A binder at this site has to hold a surface that offers little charge to pair with. The target, an HPr-rel-A system PqqD family peptide chaperone from Oxalobacteraceae, presents small helical residues, a few aromatic and aliphatic side chains, and a tail of proline and alanine. The problem is largely one of fitting nonpolar shapes together while leaving backbone polar groups satisfied.

Target sequence: MSKPMIWHIISPLSLHMRVWGNEAVAYDALSGNTHLLSLAAAQVLAKIREAPAHAASLAQVLTDLAPGESIDESHAKLEAILAELAGIFLITPAAP

Starting nanobody (VHH): QVQLVESGGGLVQAGGSLRLSCAASGSISSAIFVGWYRQAPGKQRELVAAISSTGRTAYADSVKGRFTLSRDNAKNTVYLQMNSLKPEDTAVYYCNVLSGRQYWGQGTQVTVSS

Co-folded model of the target and the binder:
């Protein structure tokens, strides 16, 4: 059976976040980079930092932020957020 | 399906160099993430070096300045040049591609003798 992907922070001790209003900044000491994140991306990242998480529980974060969106729209937003966060080296799926 | 084949591992003396290769069976130019992890005995698998689809790179602090990741998109191949090797670099090195799903190679052993 295929396993669902479980997302985790690449370097948990290196990740630092600050939140203002509807934006957040993430500093990653591993890369030395600072990233400006939307509220949605920041909430997804914070959920993963609490504990490694499946897409289903992460989709709930987006549903809570925008309860009027369709199920398909919430999943598309989640896929885009996960790709963004992975592409800046903050998260990755767990190794088997 | 993307298959990943690693090569270039082996035994080397401290201070030496090795070049790891990871050949992919399909295009990796648009992958979110292509890179190398390693796992030493009794330790968790850790990121060593990675490159994103936009060309951003990241390196673990322990390898910065010593390891260089590069890729050849025409050959769908990723390389890890490892210089100034230390005994703590001893590990199984795994190629990793993230592209909608995650792909792993079988790993190649690198052993650095003191």
């Amino acid at each position: 059976m295929s396993k669902p992907m479980i997302w985790h922070i690449i370097s948990p001790l290196s990740l630092h976040m600050r939140v203002w209003g509807n934006e957040a900044v993430a500093y990653d000491a591993l890369s030395g980079n600072t990233h400006l994140l939307s509220l949605a991306a920041a909430q997804v990242l914070a959920k993963i930092r609490e504990a490694p998480a499946h897409a289903a529980s992460l989709a709930q974060v987006l549903t809570d932020l925008a309860p009027g969106e369709s199920i398909d729209e919430s999943h598309a937003k989640l896929e885009a957020i996960l790709a963004e966060l992975a592409g800046i080296f903050l998260i990755t799926p767990a190794a088997p | 399906q993307v298959q990943l084949v690693e090569s270039g591992g082996g035994l080397v003396q401290a201070g030496g160099s090795l070049r790891l290769s990871c050949a992919a069976s399909g295009s990796i130019s648009s992958a979110i993430f292509v890179g190398w992890y390693r796992q030493a005995p009794g330790k968790q698998r850790e990121l060593v070096a990675a490159i994103s689809s936009t060309g951003r790179t990241a390196y673990a602090d322990s390898v910065k300045g010593r390891f260089t990741l590069s890729r050849d998109n025409a050959k769908n191949t990723v390389y890890l040049q490892m210089n100034s090797l230390k005994p703590e670099d001893t590990a199984v090195y795994y190629c990793n591609v993230l592209s909608g799903r995650q792909y792993w190679g079988q790993g190649t052993q690198v052993t650095v003798s003191s």

Numbering is sequential along each chain and follows no antibody convention. Every structure here is a computed model, and every effect on binding is a prediction drawn from those models, with nothing measured.

At the start, the nanobody's CDR1 and CDR2 gather around target residues A83 to F89, CDR3 meets target W7 and P93, and framework residues R45 and W104 lie against the target's tail. Each trial is made from, and compared with, the baseline, meaning the best design so far.

## Trial 1: I32V

I32V, in CDR1, gives a predicted loss. The isoleucine rests against A83 and A86 on the target's helix, and with valine the nanobody cannot be placed reliably. Alanines project very little, so the extra carbon of isoleucine may be needed to reach them.

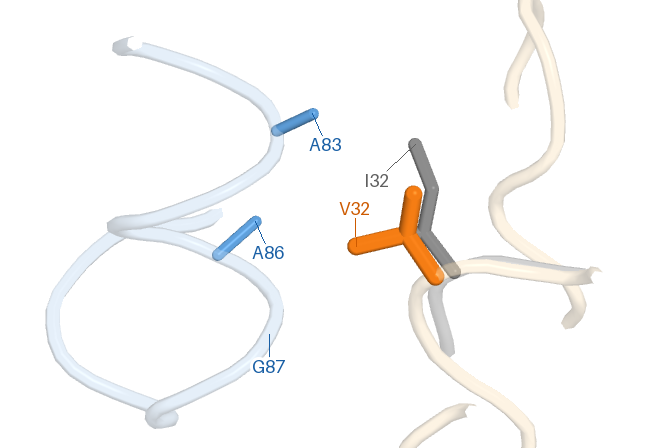
Binder change I32V beside target A83, A86 and G87, with the old side chain in gray, the new one in orange and target residues in blue. The close-ups each come from a single predicted structure, whose polar contacts are dashed; some don't hold up in repeat predictions, and the text doesn't count them.

## Trial 2: I51Y

The CDR2 change I51Y is predicted to destabilize the complex. I51 only grazes target F89, yet the variant has no dependable binding geometry. This position usually points into a nanobody's core, so tyrosine may disturb the support for CDR2.

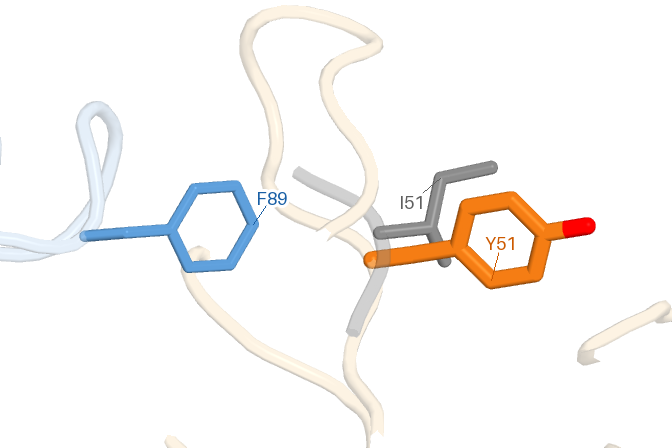
Binder change I51Y near target F89.

## Trial 3: S52G/Y59S

Together, S52G/Y59S in CDR2 bring a predicted loss. Binder S52 lies against target G87 and F89, while binder Y59 brushes target L30. Trimming both removes surface and may loosen the loop, but the variant's placement is uncertain and neither change can be blamed alone.

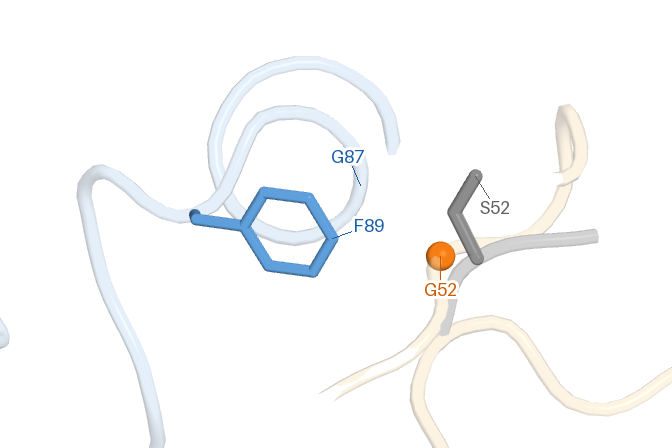
Binder change S52G with target G87 and F89.

## Trial 4: T57S

T57S leaves predicted binding about the same, so the starting design remains the baseline. Either side chain at this CDR2 position makes only marginal contact with target F89, which suggests that threonine's methyl group does little at the interface.

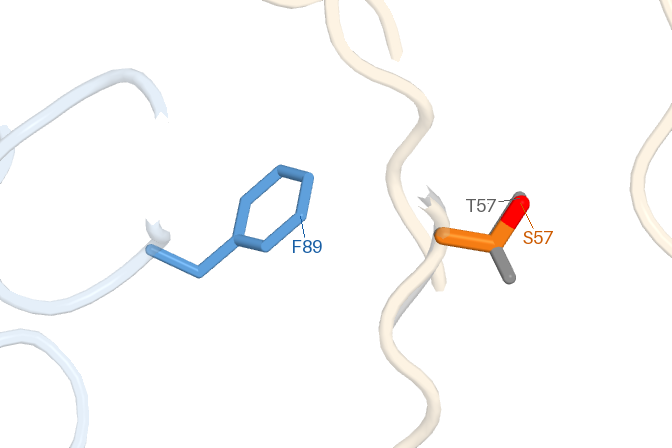
Binder change T57S near target F89.

## Trial 5: F33T

F33T, in CDR1, yields a predicted gain and becomes the baseline. Threonine keeps the contact that phenylalanine makes with target F89. Farther away, binder R45 picks up target P96, and binder Q102 moves its hydrogen bond from the backbone of target P93 to that of A94. A compact side chain beside the target's ring may let the whole nanobody settle more comfortably.

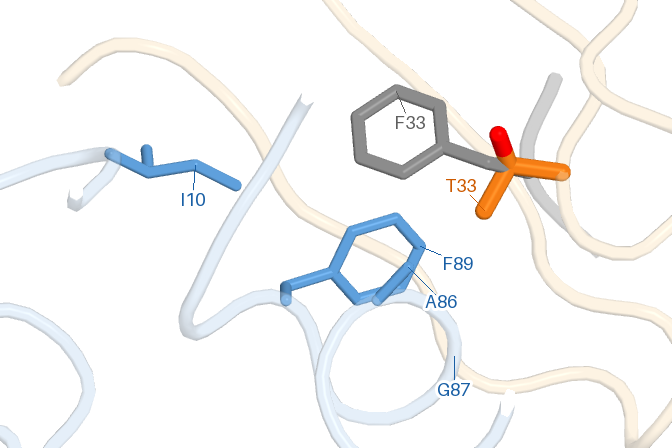
Binder change F33T among target I10, A86, G87 and F89.

## Trial 6: A58H

A58H is predicted to stabilize the complex greatly and is carried forward with F33T. This CDR2 residue touches target F89 both before and after, so the partner is the same. The likely difference is coverage: alanine offers only a methyl group, whereas histidine can lay a flat ring against the phenylalanine and still keep a polar edge for water.

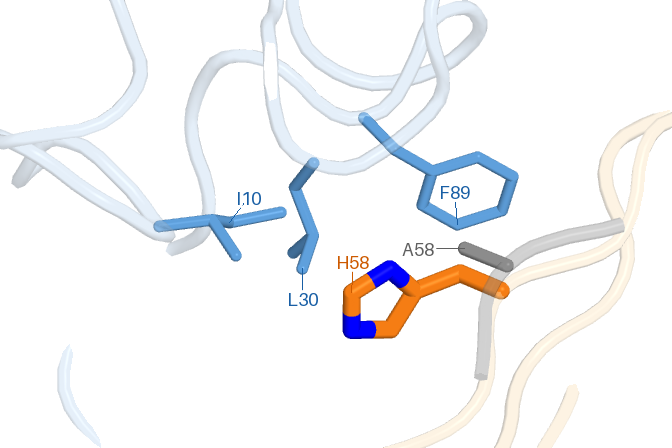
Binder change A58H with target I10, L30 and F89.

## Trial 7: Q102S

With Q102S in CDR3, there is a large predicted loss. Serine retains glutamine's contact with target P93 and adds target M5, but binder Y37 loses target A95 and binder R45 loses target P96. The longer glutamine probably helps hold the target's tail against the framework, a role that the new contact does not replace.

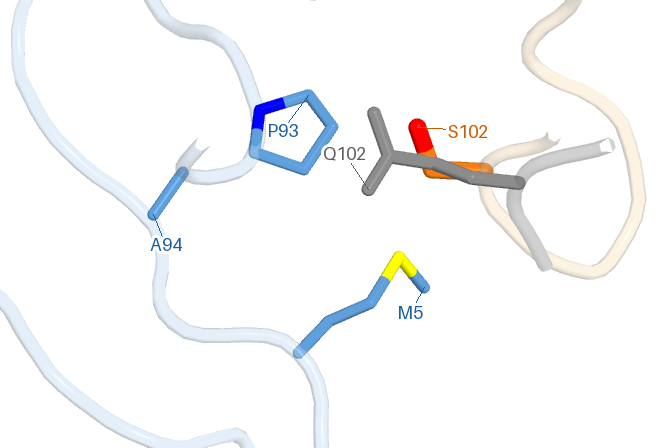
Binder change Q102S with target M5, P93 and A94.

## Trial 8: L98W

L98W, also in CDR3, is predicted to destabilize the complex severely. Leucine nestles against target W7 and P93, and the tryptophan variant finds no convincing bound arrangement. Although indole is also hydrophobic, it may be too broad and rigid for the space beside those rings.

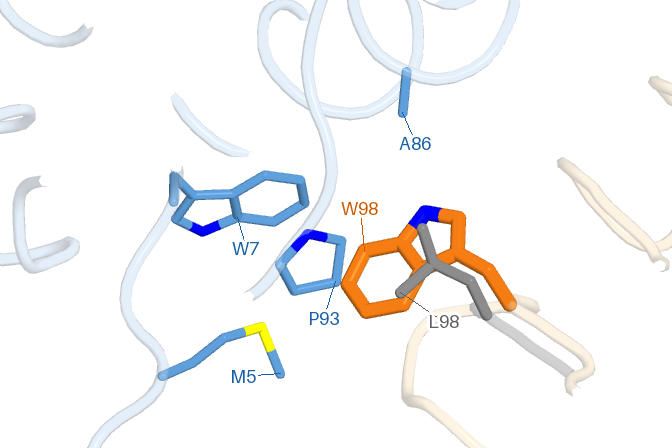
Binder change L98W among target M5, W7, A86 and P93.

## Trial 9: T57I

The prediction for T57I is essentially neutral, and the change is not kept. Isoleucine skims target F89 just as threonine does. A hydrogen bond from binder K64 to the backbone of target L30, seen in the starting model, reappears without evident benefit. With serine also tolerated, this CDR2 position looks peripheral.

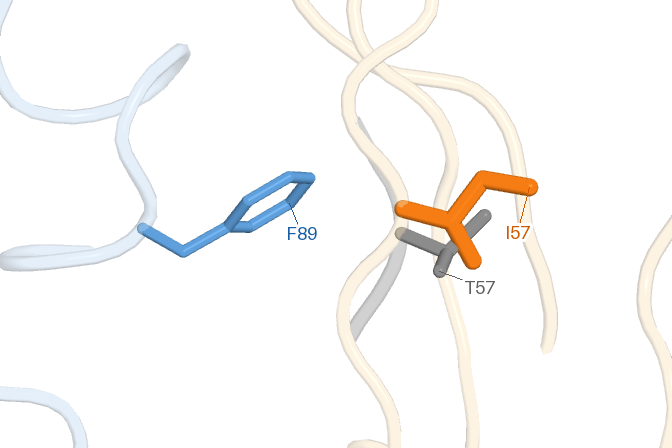
Binder change T57I near target F89.

## Trial 10: L98N

L98N produces a large predicted loss. The CDR3 leucine's contacts with target W7 and P93 give way to a model with no trustworthy placement. Asparagine is close to leucine in size, but its amide is costly to bury against nonpolar rings. Taken with the tryptophan result, this suggests that the position needs both a suitable shape and a hydrocarbon surface.

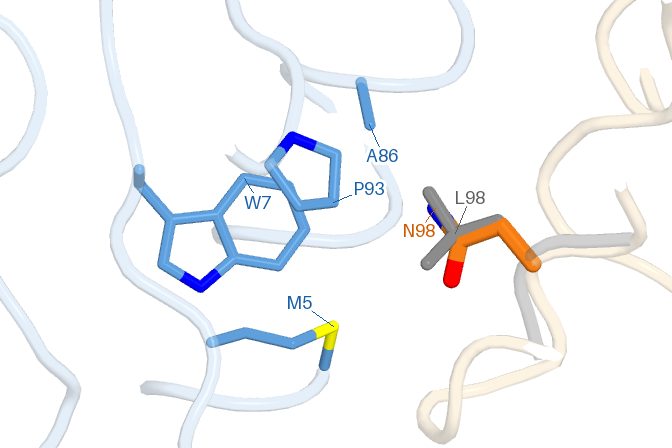
Binder change L98N, overlaid on the baseline's pose, with target M5, W7, A86 and P93.

## Trial 11: R56F

R56F, in CDR2, makes no appreciable difference to predicted binding, so arginine stays. Phenylalanine preserves the contacts with target I88 and F89 and reaches target H35, while binder S52 gains a hydrogen bond to the backbone of target G87. The added contacts do not explain the flat result; a busier interface need not be a more favorable one.

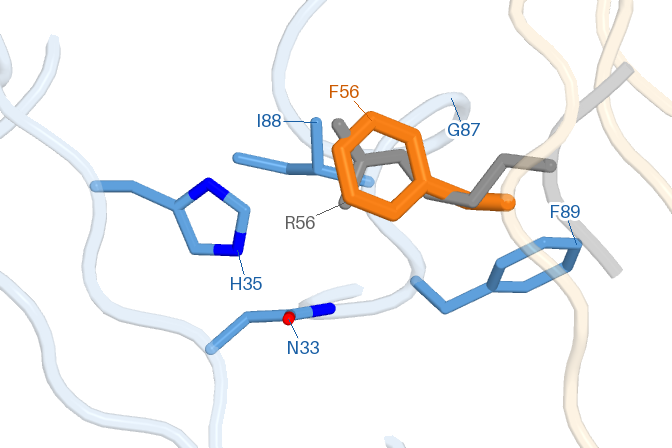
Binder change R56F with target N33, H35, G87, I88 and F89.

## Trial 12: R56D/H58L

The CDR2 pair R56D/H58L is predicted to destabilize the complex greatly. In the baseline both residues touch target F89, and the arginine also meets target I88. The variant docks differently, with both new side chains against target W20. Removing the histidine ring or placing a carboxylate beside a nonpolar patch could each undermine the original arrangement, and this trial cannot separate them.

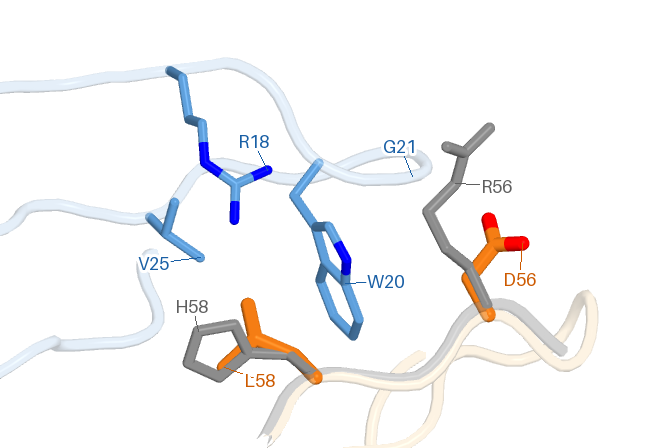
Binder changes R56D/H58L, with the baseline binder overlaid on the variant's pose, near target R18, W20, G21 and V25.

## Trial 13: A50L/G100R

A50L/G100R gives a predicted gain, and both changes join the baseline. In CDR2, leucine keeps alanine's contact with target F89 and offers it more nonpolar surface. In CDR3, arginine retains glycine's glancing contact with target M5 and just reaches target E79, whose charge is complementary. Meanwhile binder S52 loses target G87, and binder R56 loses target I88. Fuller packing around the ring, a weak electrostatic attraction, or both may outweigh those losses, but neither change is tested alone.

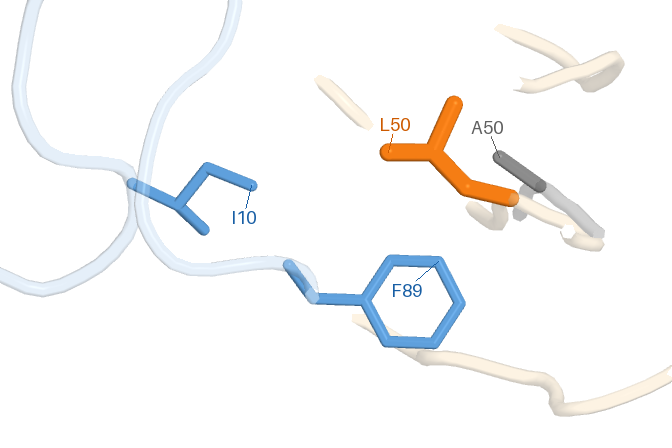
Binder change A50L with target I10 and F89.

## Trial 14: R101I

A large predicted loss follows from R101I in CDR3. Arginine sits at the fringe, near target S2 and M5, whereas isoleucine lies against target I88 in a shifted complex. A hydrophobic side chain here may encourage a poorer seating, so sparse contact does not guarantee that a residue is free to vary.

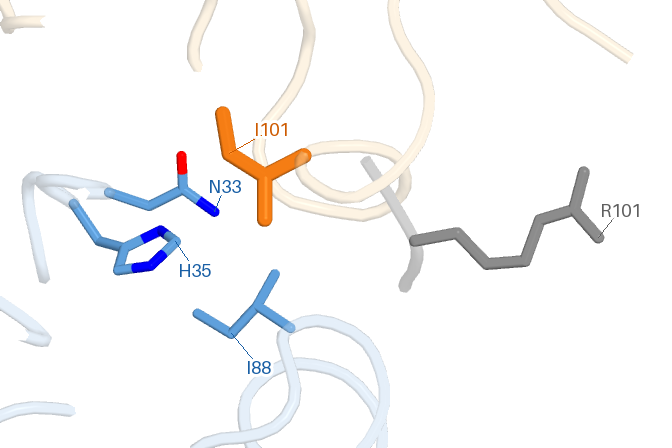
Binder change R101I, with the baseline binder overlaid on the variant's pose, near target N33, H35 and I88.

## Trial 15: L50F/S52L

L50F/S52L is predicted to destabilize the complex markedly. Both CDR2 positions leave target F89 as the nanobody adopts another orientation, with phenylalanine against target A80, A83 and E84 and the new leucine against target E79 and A80. Enlarging these neighbors together probably overfills the space around the target's ring.

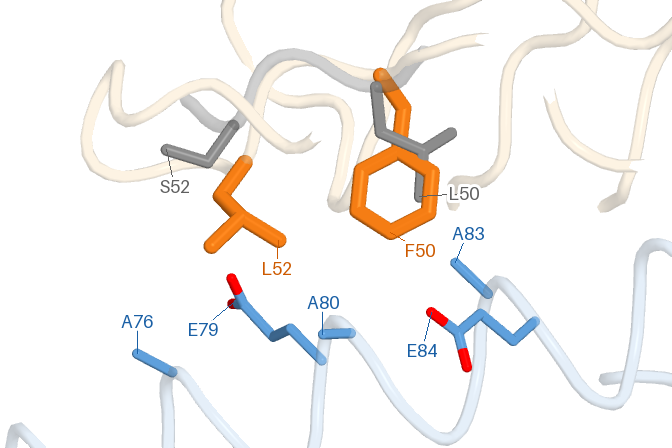
Binder changes L50F/S52L, with the baseline binder overlaid on the variant's pose, near target A76, E79, A80, A83 and E84.

## Trial 16: I51Y

I51Y, now made on the current baseline, gives a large predicted loss. As in trial 2, isoleucine has only a slight contact with target F89, and the tyrosine variant cannot be positioned with confidence. A loss in both backgrounds supports the inference that this residue serves the structure of CDR2 itself.

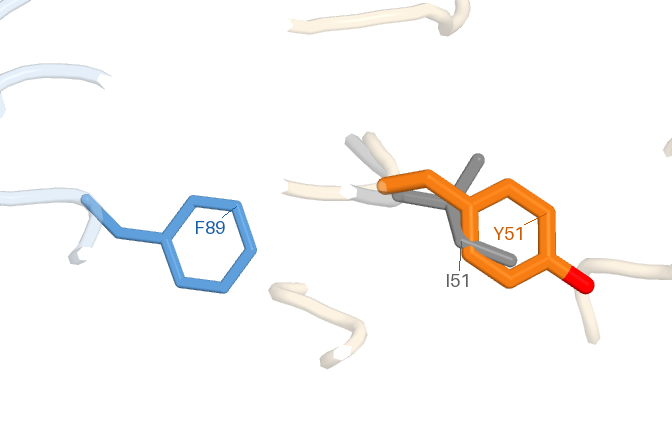
Binder change I51Y, overlaid on the baseline's pose, near target F89.

## Trial 17: I32Y/R100I

Combining changes in CDR1 and CDR3, I32Y/R100I is predicted to destabilize the complex substantially. Binder I32 fits against target A83 and A86, and binder R100 lightly contacts target M5 and E79; the variant has no well-defined placement. Tyrosine may crowd the helix, and isoleucine removes a charge near the target's glutamate, though their separate effects are unknown.

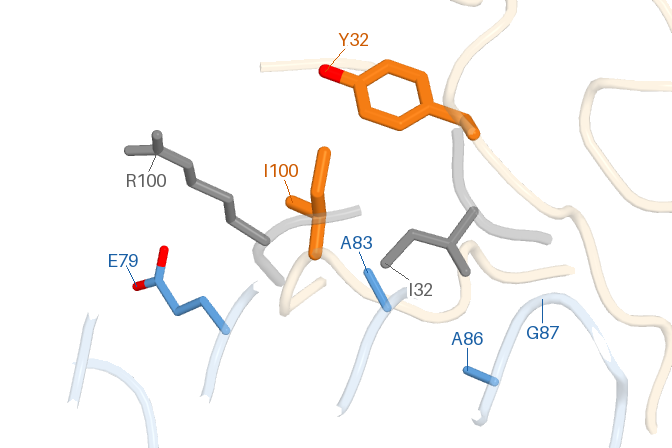
Binder changes I32Y/R100I, overlaid on the baseline's pose, with target E79, A83, A86 and G87.

## Trial 18: L50T/T57A

For L50T/T57A in CDR2, the result is a large predicted loss. The leucine lies against target F89 and the threonine at 57 is at its margin, while the variant gives no reliable complex to inspect. Since position 57 tolerates serine and isoleucine, the shorter, more polar residue at 50 is the likelier cause, although alanine at 57 is never tried alone.

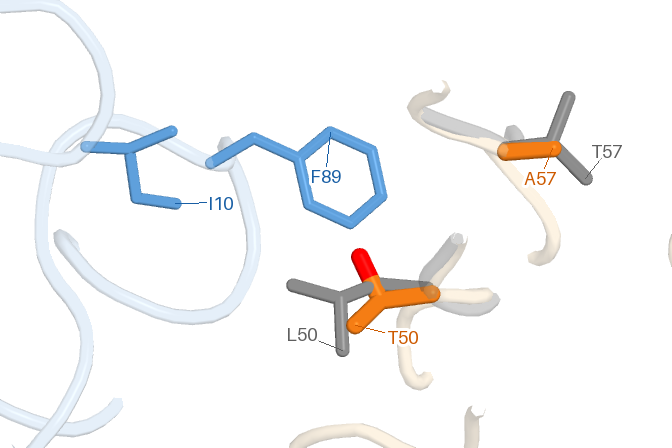
Binder changes L50T/T57A, overlaid on the baseline's pose, with target I10 and F89.

## What the target asks of a binder

The best design is the baseline from trial 13, F33T/A50L/A58H/G100R, which has a confidently modelled interface and a large predicted gain over the start.

Final sequence: QVQLVESGGGLVQAGGSLRLSCAASGSISSAITVGWYRQAPGKQRELVALISSTGRTHYADSVKGRFTLSRDNAKNTVYLQMNSLKPEDTAVYYCNVLSRRQYWGQGTQVTVSS

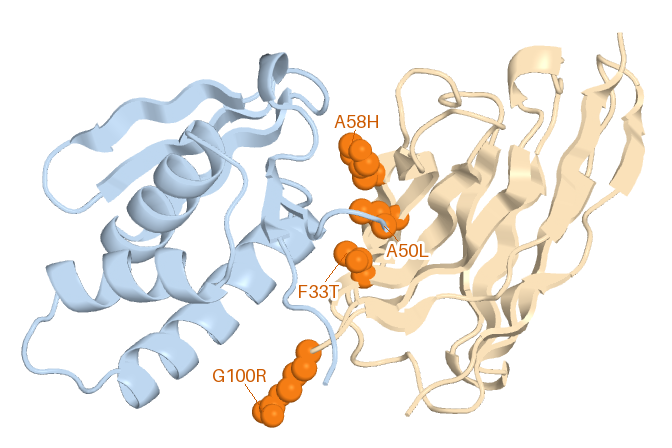
The whole final complex, with the target in pale blue, the binder in pale orange and the side chains of F33T/A50L/A58H/G100R as orange spheres.

The predictions favor a fitted collar around target F89, formed by binder T33, L50, S52, R56 and H58. The clearest preferences are compact threonine over phenylalanine at 33 and a histidine ring over alanine at 58, where it also meets target I10. Leucine at binder position 50 is favored in company with arginine at 100. Beside this collar, binder I32 supplies a medium-sized aliphatic side chain for target A83 and A86.

The models also favor a hold on the target's last strand and tail. Binder L98 provides a moderate nonpolar side chain for target W7 and P93, and the long amide-bearing Q102 of the binder lies against target P93 and hydrogen bonds to the backbone of target A94. From the framework, Y37 hydrogen bonds to target T92 and touches target A95, while R45 and W104 cover target A95 and P96, although no trial varies these framework residues.

On the binder, the predictions argue against tryptophan or asparagine at 98, shortening 32 or 102, tyrosine at 51 and isoleucine at 101. They also disfavor enlarging 50 and 52 together, along with the pairs S52G/Y59S, R56D/H58L, I32Y/R100I and L50T/T57A. Position 57 accepts serine or isoleucine, and 56 accepts phenylalanine, with no predicted benefit. Overall, they favor side chains sized to the available space over added bulk or hydrophobicity alone.